The starting design is a nanobody (VHH) that sits with all three of its complementarity-determining regions (CDRs) against a loop-rich surface of zebrafish WD repeat domain-containing protein 83 (wdr83). All structures here are computer models, and all effects on binding are predicted from them rather than measured.

Target sequence: MAFPQPRPQAPQLPQHLWRTVDCQQGAVRAVRFNADGNYLLTCGSDKSLKLWSVSRGTLLKTYSGHGYEVLDADGSYDNSQLCSCSSDKTVILWDVASGQVTRKLRGHAGKVNCVQFNEEATVMLSGSIDGTVRCWDTRSRRMEPIQILDESQDGISSLKVSEHELLTGSVDGRVRRYDLRMGQLQVDYIGSPITCVCFSRDGQCTLSSSLDSTVRLLDKSTGEMLGEYSGHVNKGYKLDCCLTDKDTHVLSCSEDGHVYYWDLVEGSLTLKLPVGKAVVQSLSFHPTEPRLLTSMEGRVQVWGAEPEDAAENES

Starting nanobody: QVQLVETGGGLVQPGGSLRLSCTASGFTFSTYAMNWVRQAPGKGLEWLSGISSGGSYTSYADSVKGRFTISRDNAKNTLYLQMNSLQPDDTAVYFCARDLSGWSPYGTYFDYWGQGTQVTVSS

Here is the predicted structure of the unmutated complex.
């Protein structure tokens, strides 16, 4: 009689539909997990921002105050604040509990495509079609930005903050990485309008998606291209890309109604997840679990690595 | 108030060239993607080309790719279309249009249009 052997763990990729939410916000331009992954934000073309419980799929609060569609949002690490940005050229800081606007920040000359808190939620960073990134102090009554970054030759489509670094993607085909403490700038030329950027979980790589229907993984320190992922369709929409919770796979939205999964190292297509028959506009991967959010038109779907019935029975 | 005024149309022989201009006023031109659209006699609207707000990205319909070149001068608030190798089926009224999306070369919504300029290609 042999002793039990540990079994290899199955790949943990979110491919099983757990929940569909009809958000009633028109088109959902962006869907985002909060920092702990227990809540999600939906950015509506109807000008609303909504906060939902991921586990229950229930609406918790609606935030109204933007004059045009909401294009992006982020939650602070402590769940006390939200920031959002809009085609109305503004950035809004919200108090989560009261639903009240704390600050409505003006200054961008065009629609604001992306927004994020820094880790401590002392600063909001926003990127606009006007080609600037603006830094706003969350604790000050000051209504002017504390810093304006104007290196880009065209609009800013995406930004991400990690520690002291800011990563931006621009329509000018460049990914820029700023060291905000040392004032240094590194530029990687992709050659096609960037739609989304992010850091790898280990902080050693950057990922970018662009309108040439290609996602690229670069070594952060050298700029060397480590991987190139294609087969999806990204020709005219600001689509999201990301890495899985353990940096094993690359994901991208697609205009063909699928989310594509590629093995990070081998670059081979692992899964072509059918979401629906319209453009998959946005996605967000859970910070620590194999769970995915997708948006397609006015619907958000939650995906898990196992069928929901099996997961619920084990809790 | 938003105004877009096209100029540079006219009569040209097959194989000839024309350069269209569109002068913009009443808005911050440099923060909007811009497009050229045409309408041939008795036909619907045909999108031809788009350019990003900063000018760094351009796109073209297959029917004009290689023959037409879109460009912009943000300091002069002016959009251009250089049209080469013109043929009789290029005869149309040509419009410039402002794209609300701002960054996509295949904008799906045009919120303001010019009055158009006539281009006629015939012997």
């Amino acid at each position: 009689m042999a002793f039990p052997q540990p079994r290899p763990q199955a790949p943990q990729l979110p491919q099983h539909l757990w929940r569909t939410v009809d958000c009633q916000q028109g088109a959902v331009r962006a869907v985002r997990f909060n920092a702990d992954g227990n809540y999600l934000l939906t950015c509506g073309s109807d000008k609303s921002l909504k906060l939902w419980s991921v586990s229950r799929g229930t609406l918790l609060k609606t935030y109204s105050g933007h004059g045009y569609e909401v294009l992006d949002a982020d939650g602070s690490y402590d769940n006390s604040q939200l920031c959002s940005c809009s085609s109305d050229k503004t950035v809004i800081l919200w108090d989560v509990a009261s639903g009240q606007v704390t600050r409505k920040l003006r200054g961008h000359a065009g629609k604001v495509n992306c927004v994020q808190f820094n880790e401590e939620a002392t600063v909001m960073l926003s990127g606009s079609i006007d080609g600037t990134v603006r830094c706003w102090d969350t604790r000050s009554r000051r209504m002017e930005p504390i810093q304006i970054l104007d290196e880009s030759q065209d609009g800013i489509s995406s930004l991400k903050v990690s520690e002291h670094e800011l990563l931006t993607g621009s329509v000018d085909g460049r990914v820029r990485r700023y060291d905000l403490r040392m004032g240094q700038l590194q530029v990687d030329y992709i050659g096609s309008p960037i739609t989304c950027v992010c850091f790898s979980r280990d902080g050693q790589c950057t990922l970018s998606s662009s309108l040439d229907s290609t996602v690229r993984l670069l070594d952060k320190s050298t700029g060397e291209m480590l991987g190139e992922y294609s087969g999806h369709v990204n020709k005219g929409y600001k689509l999201d890309c990301c890495l899985t919770d353990k940096d094993t796979h690359v994901l991208s939205c697609s205009e063909d109604g699928h989310v594509y999964y590629w093995d990070l190292v081998e670059g081979s297509l692992t899964l072509k997840l059918p979401v629906g028959k319209a453009v998959v506009q946005s996605l967000s991967f859970h910070p620590t679990e194999p769970r995915l959010l997708t948006s397609m038109e006015g619907r958000v779907q939650v995906w898990g690595a196992e069928p929901e019935d099996a997961a619920e029975n084990e809790s | 108030q938003v105004q877009l005024v096209e100029t540079g149309g006219g009569l040209v022989q097959p194989g000839g060239s024309l350069r269209l201009s569109c002068t913009a006023s009443g808005f911050t031109f440099s923060t909007y993607a811009m497009n050229w659209v045409r309408q041939a006699p008795g036909k619907g609207l045909e999108w031809l080309s788009g350019i990003s707000s900063g000018g760094s990205y351009t796109s073209y319909a297959d029917s004009v790719k290689g023959r037409f070149t879109i460009s912009r001068d943000n300091a002069k608030n002016t959009l251009y279309l250089q049209m080469n190798s013109l043929q009789p089926d290029d005869t149309a009224v040509y419009f410039c249009a402002r794209d609300l999306s701002g960054w996509s070369p295949y904008g799906t919504y045009f919120d303001y249009w010019g009055q158009g300029t006539q281009v006629t290609v015939s012997s």

Residues are numbered sequentially along each chain, not by an antibody scheme. In CDR1, Thr31 rests against target Ala109, Gly110, Ile129 and Asp130. In CDR2, Ser52 through Ser56 surround target Asp154 with hydrogen bonds, while Tyr57 lies on target Pro193. In CDR3, the Ser101 backbone hydrogen-bonds to target Lys111, and Trp103 meets target Ile129, Val171 and Lys238. Each candidate is made from and compared with the parent sequence, meaning the best design so far.

The substitution T31R is predicted to bind far more weakly. The compact CDR1 threonine fits against four target residues, whereas the arginine candidate cannot be placed reliably on the target. A long, charged side chain may simply not fit here, although the uncertain structure leaves this open. Thr31 stays.

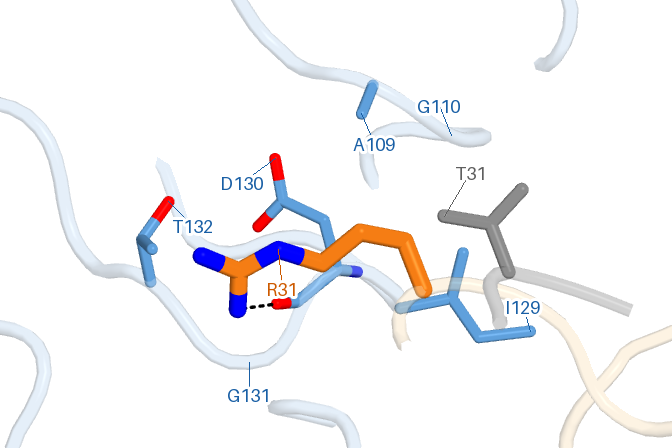
T31R near target Ala109, Gly110, Ile129, Asp130, Gly131 and Thr132, with the old side chain in gray, the new one in orange and target residues in blue. In every panel, a dashed line is a polar contact in that particular model; some don't hold up in repeat predictions, and the text doesn't count them.

S101D/G102E/S104E, in CDR3, leaves predicted binding about the same. Binder Asp101 exchanges a backbone hydrogen bond to target Lys111 for a salt bridge. Binder Glu104 pairs with target Arg29, contacts Tyr237 and makes a backbone hydrogen bond with Gly236. However, binder Glu102, lying against target Ile129, comes close to the negative charge of target Asp154. That repulsion may cancel the new attractions, and the parent sequence is retained.

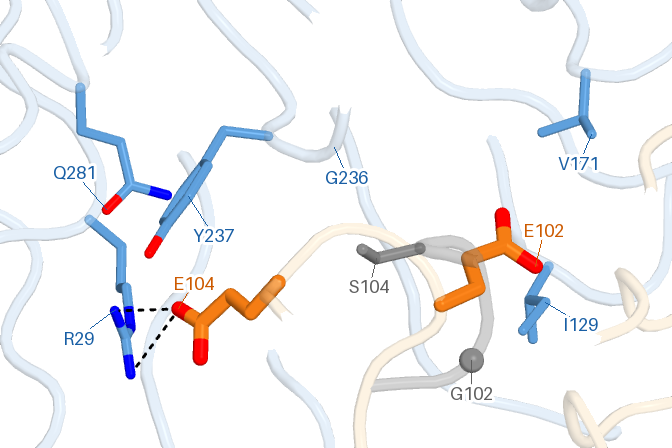
S104E and G102E, with the old binder laid onto the new pose, near target Arg29, Ile129, Gly236 and Tyr237.

S30R gives a predicted gain. The CDR1 serine has no lasting contact, and the arginine only grazes target Ala109 and Asp130; elsewhere, binder Tyr106 settles against target Gly236. Attraction between the arginine and the aspartate may help, but such light contacts do not fully explain the result. S30R is carried forward.

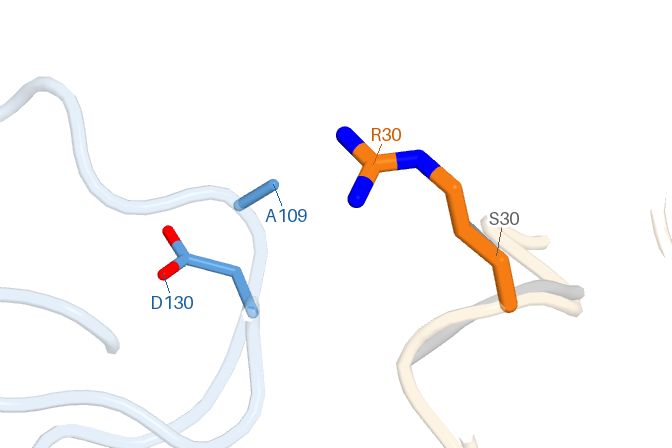
S30R beside target Ala109 and Asp130.

A33W/S56T/S101D outperforms the new parent sequence in silico. In CDR1, Trp33 reaches target Val171, offering it a broad nonpolar surface that alanine could not. In CDR2, Thr56 keeps the hydrogen bonds to target Asp154 and, with one more methyl group than serine, extends its packing to Gln153. In CDR3, Asp101 loses the backbone bond to target Lys111, and Tyr106 leaves target Lys235 and Gly236. The added packing plausibly outweighs these losses, though no single substitution can be credited. All three enter the parent sequence.

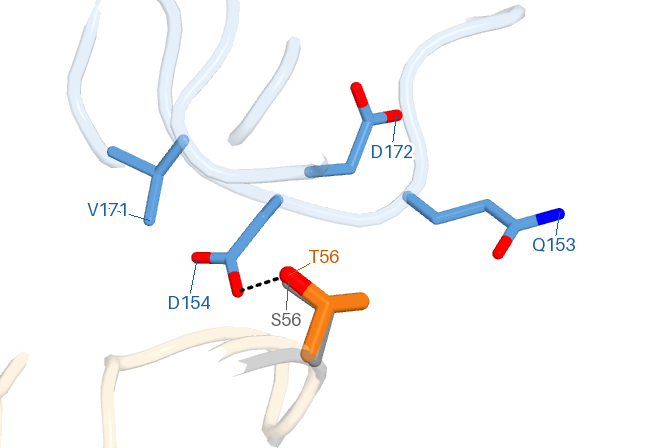
S56T with target Gln153, Asp154, Val171 and Asp172.

G102E/P105M is predicted to be tolerated, without a clear gain. Binder Glu102 forms a salt bridge with target Lys111, which glycine only brushed, and binder Met105 reaches target Tyr237 and Val279, where proline had no stable contact. Binder Asp101 also pairs with target Arg29. Meanwhile, binder Trp103 comes away from target Ser157 and Val171, so CDR3 appears to trade one set of contacts for another. Neither substitution is kept.

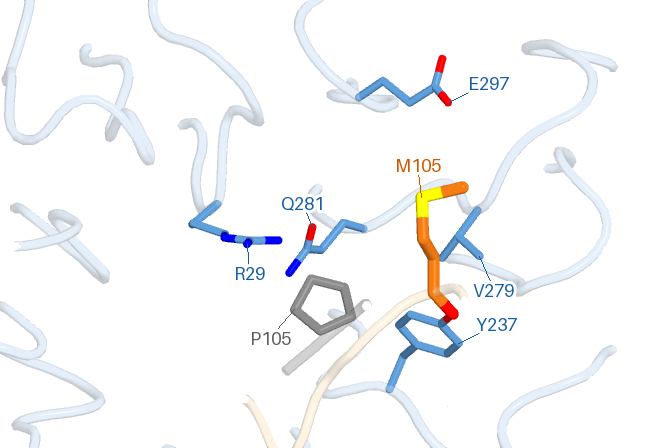
P105M among target Arg29, Tyr237, Val279, Gln281 and Glu297.

G54K/W103G is predicted to weaken binding. In CDR2, Lys54 adds a hydrogen bond to the backbone of target Asp130 and contacts Gln153, but neighbouring Gly55 loses its bond to target Asp154. In CDR3, removing the tryptophan gives up packing against target Ser157, Val171, Thr195, Leu211, Tyr237 and Lys238, while the glycine makes a backbone bond to target Lys111. Loss of the large ring is the likeliest cause, although the two substitutions are not tested separately. Both are discarded.

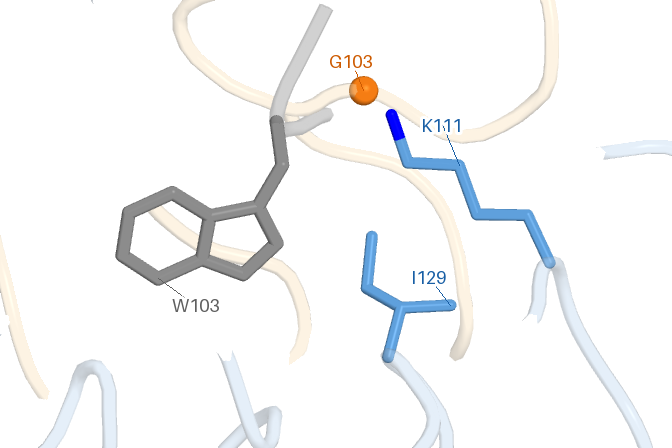
W103G, with the old binder laid onto the new pose, near target Lys111 and Ile129.

With S104E/P105M, predicted binding is essentially unchanged. Binder Glu104 turns a glancing contact with target Gly236 into a hydrogen bond between backbones. Binder Met105 and Tyr106 both engage target Tyr237, but binder Trp103 lets go of it. Contact with this target loop seems to be redistributed to no net benefit, and the parent sequence stands.

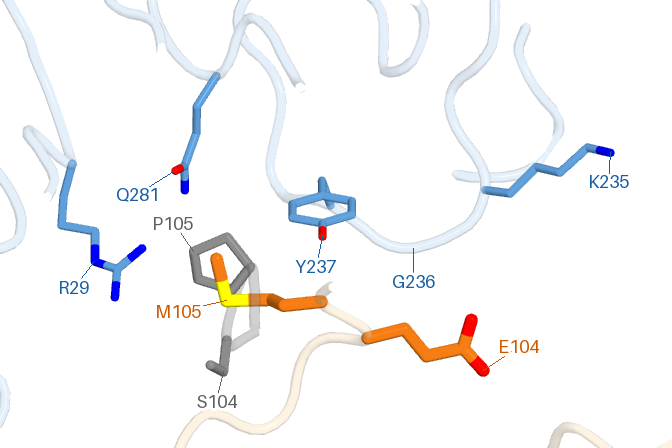
P105M and S104E with target Arg29, Lys235, Gly236, Tyr237 and Gln281.

G102E alone performs about as well as the parent sequence in silico. The glutamate again pairs with target Lys111, and binder Asp101 with target Arg29, while binder Trp103 again loses target Ser157 and Val171. This exchange therefore does not need P105M, and it suggests that new salt bridges can be offset by lost packing next door. The substitution is not adopted.

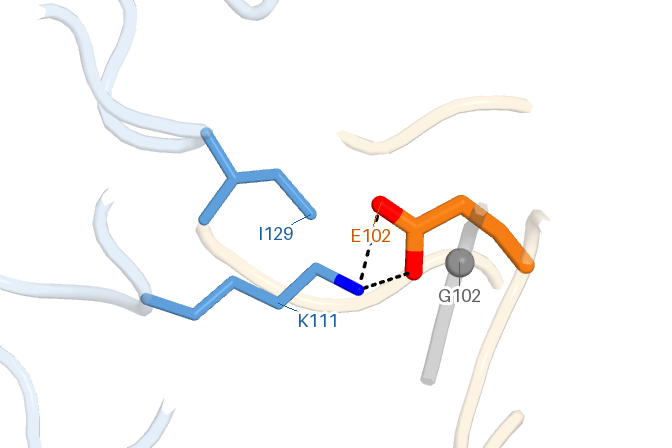
G102E beside target Lys111 and Ile129.

The candidate L100P/G102E/S104E/Y106F is predicted to bind more tightly. Binder Pro100 makes a backbone hydrogen bond to target Lys111 that leucine lacked, and binder Glu102 pairs with the same lysine while resting on target Ile129. The backbone of binder Glu104 bonds to target Gly236; binder position 106 has no persistent contact before or after. This time binder Trp103 keeps target Ser157 and Val171, giving up Thr195 and Leu211 instead. Proline restricts the backbone and may favor a loop shape that accommodates both the salt bridge and the tryptophan, but its contribution is not isolated. All four substitutions are carried forward.

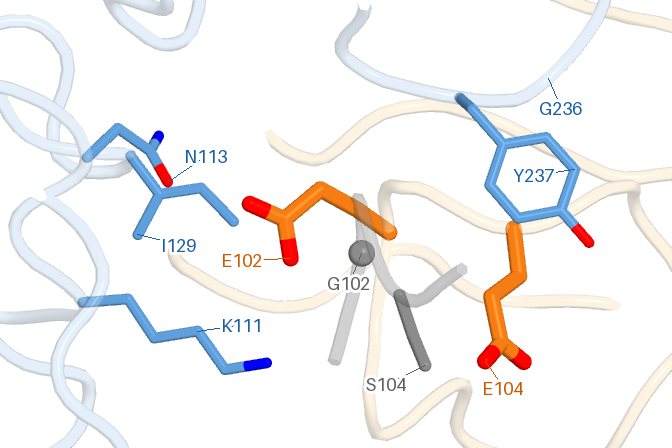
G102E and S104E with target Lys111, Asn113, Ile129, Gly236 and Tyr237.

S59Y/P105M is predicted to be neutral. Neither serine nor tyrosine at CDR2 position 59 holds a contact with the target. Binder Met105 exchanges the proline's packing against target Tyr237 for packing and a backbone bond at Gly236. Binder Asp101 pairs with target Arg29, and binder Trp103 regains target Thr195 and Leu211. The contacts do not explain why these additions bring no advantage. The parent sequence is unchanged.

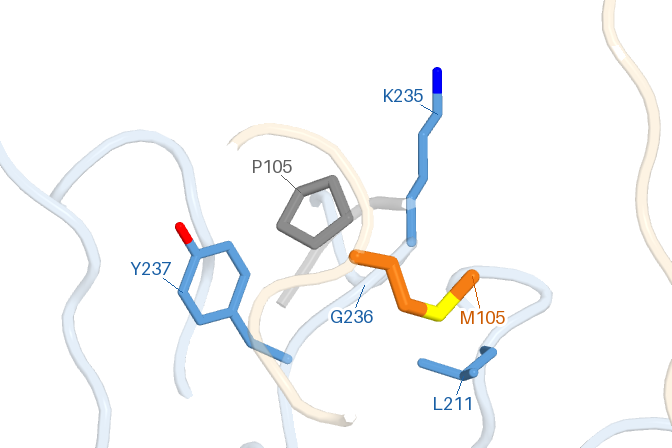
P105M near target Leu211, Lys235, Gly236 and Tyr237.

P105M/G107S produces a predicted loss. Binder Met105 gives up target Tyr237 and only skims Gly236, while binder Ser107, like the glycine before it, stays off the target. Binder Asp101 and Trp103 make the same additions as in the previous candidate, but binder Glu102 loses its salt bridge to target Lys111 and binder Glu104 its backbone bond to target Gly236. Together, the substitutions may shift CDR3 away from these partners. They are not retained.

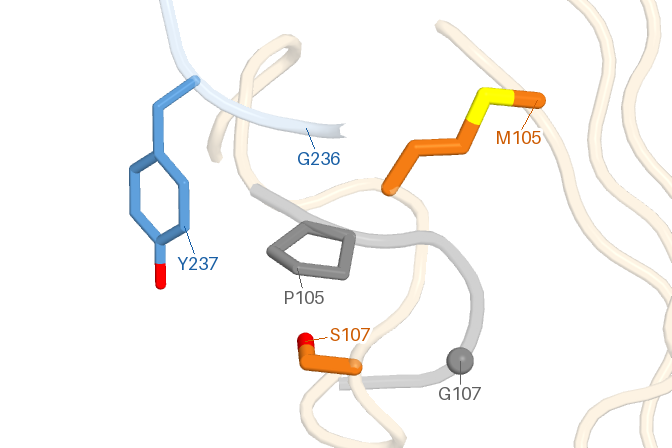
P105M and G107S near target Gly236 and Tyr237.

T28I/P100V/D101W slightly underperforms in silico. In CDR1, Ile28 makes fuller contact with target Ala109 than threonine did. Binder Val100 preserves the backbone bond to target Lys111, so that bond does not require proline. Binder Trp101 lies against target Arg29 and Glu69, removing the aspartate's like-charge approach to the latter. These seemingly favorable contacts do not account for the small loss, and the candidate is set aside.

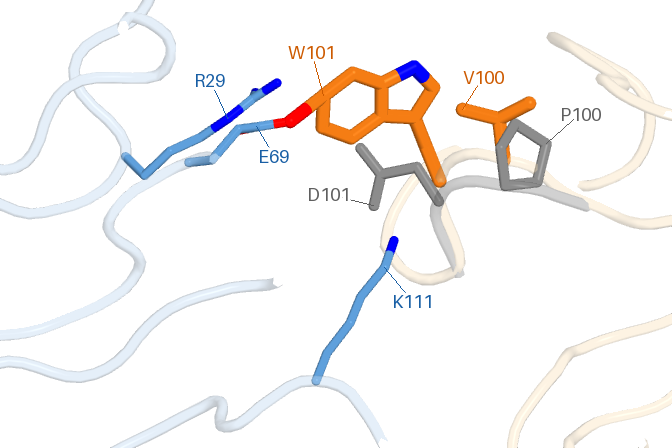
D101W and P100V with target Arg29, Glu69 and Lys111.

S59Y/P105M/G107S shows neither a predicted gain nor a loss. Binder Tyr59 and Ser107 make no regular contact. Binder Met105 moves from target Tyr237 to Leu211 and Gly236, forming a backbone bond to Gly236 as binder Glu104 loses its own. Unlike P105M/G107S, this candidate keeps the salt bridge from binder Glu102 to target Lys111, which may be why it fares better, though how Tyr59 would bring that about is unclear. The parent sequence is kept.

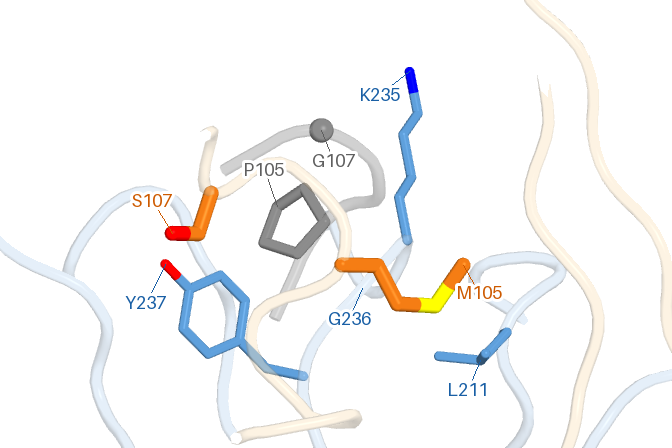
P105M and G107S with target Leu211, Lys235, Gly236 and Tyr237.

S59Y/P105M/T108G is predicted to be tolerated, at about the level of the parent sequence. Binder positions 59 and 108 remain out of contact, and binder Met105 again trades target Tyr237 for Leu211 and Gly236. The extra contacts of binder Asp101 and Trp103 return, but binder Pro100 loses its bond to target Lys111. The changes may roughly balance, and none is adopted.

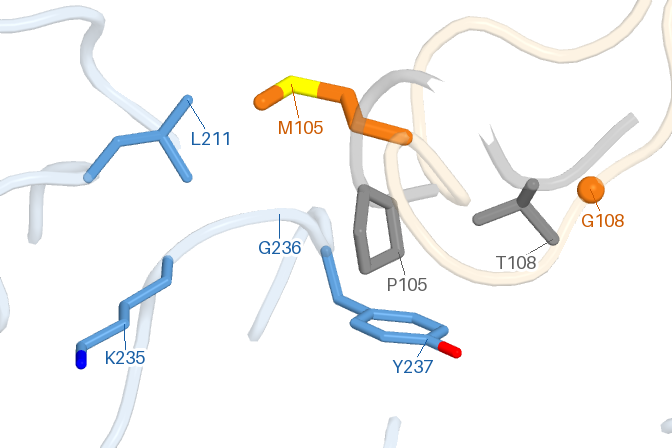
P105M and T108G with target Leu211, Lys235, Gly236 and Tyr237.

The best design overall is S30R/A33W/S56T/L100P/S101D/G102E/S104E/Y106F. It is predicted to bind far more tightly than the starting nanobody, and its interface is modelled with confidence.

Final nanobody: QVQLVETGGGLVQPGGSLRLSCTASGFTFRTYWMNWVRQAPGKGLEWLSGISSGGTYTSYADSVKGRFTISRDNAKNTLYLQMNSLQPDDTAVYFCARDPDEWEPFGTYFDYWGQGTQVTVSS

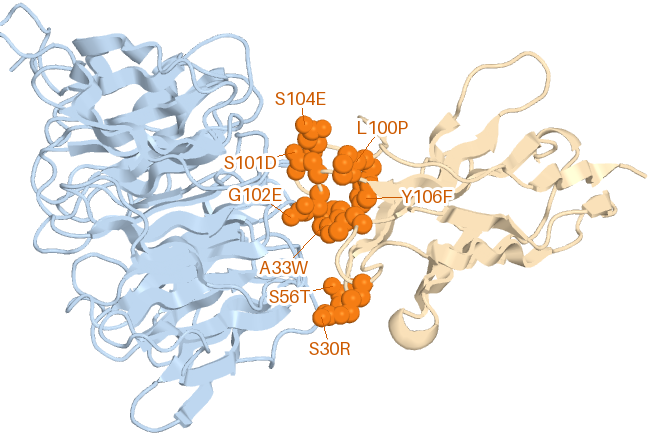
The whole final complex, with the target in pale blue, the binder in pale orange and side chains that differ from the start as orange spheres.

Against this target, the predictions favor a compact threonine at binder position 31, beside target Ala109 and Ile129. Arginine is predicted to be very damaging there, yet advantageous at position 30. The favored CDR2 keeps small residues at positions 52 to 56, whose hydroxyl and backbone groups surround target Asp154. Aromatic residues supply much of the packing: binder Trp33 on target Val171, binder Tyr57 on target Pro193 and Leu211, and binder Trp103 on target Ser157, Val171 and Lys238.

In CDR3, the predictions favor holding target Lys111 with binder Glu102 and the backbone at position 100, and target Gly236 with the backbone at binder position 104. This arrangement pays off as a combination, since glutamate at 102 alone brings no predicted gain. Methionine at binder position 105 offers no predicted advantage in any combination tried. The changes to avoid appear to be those that crowd binder position 31, remove the Trp103 ring or disturb the bonds to target Asp154 and Lys111, even when they add contacts elsewhere.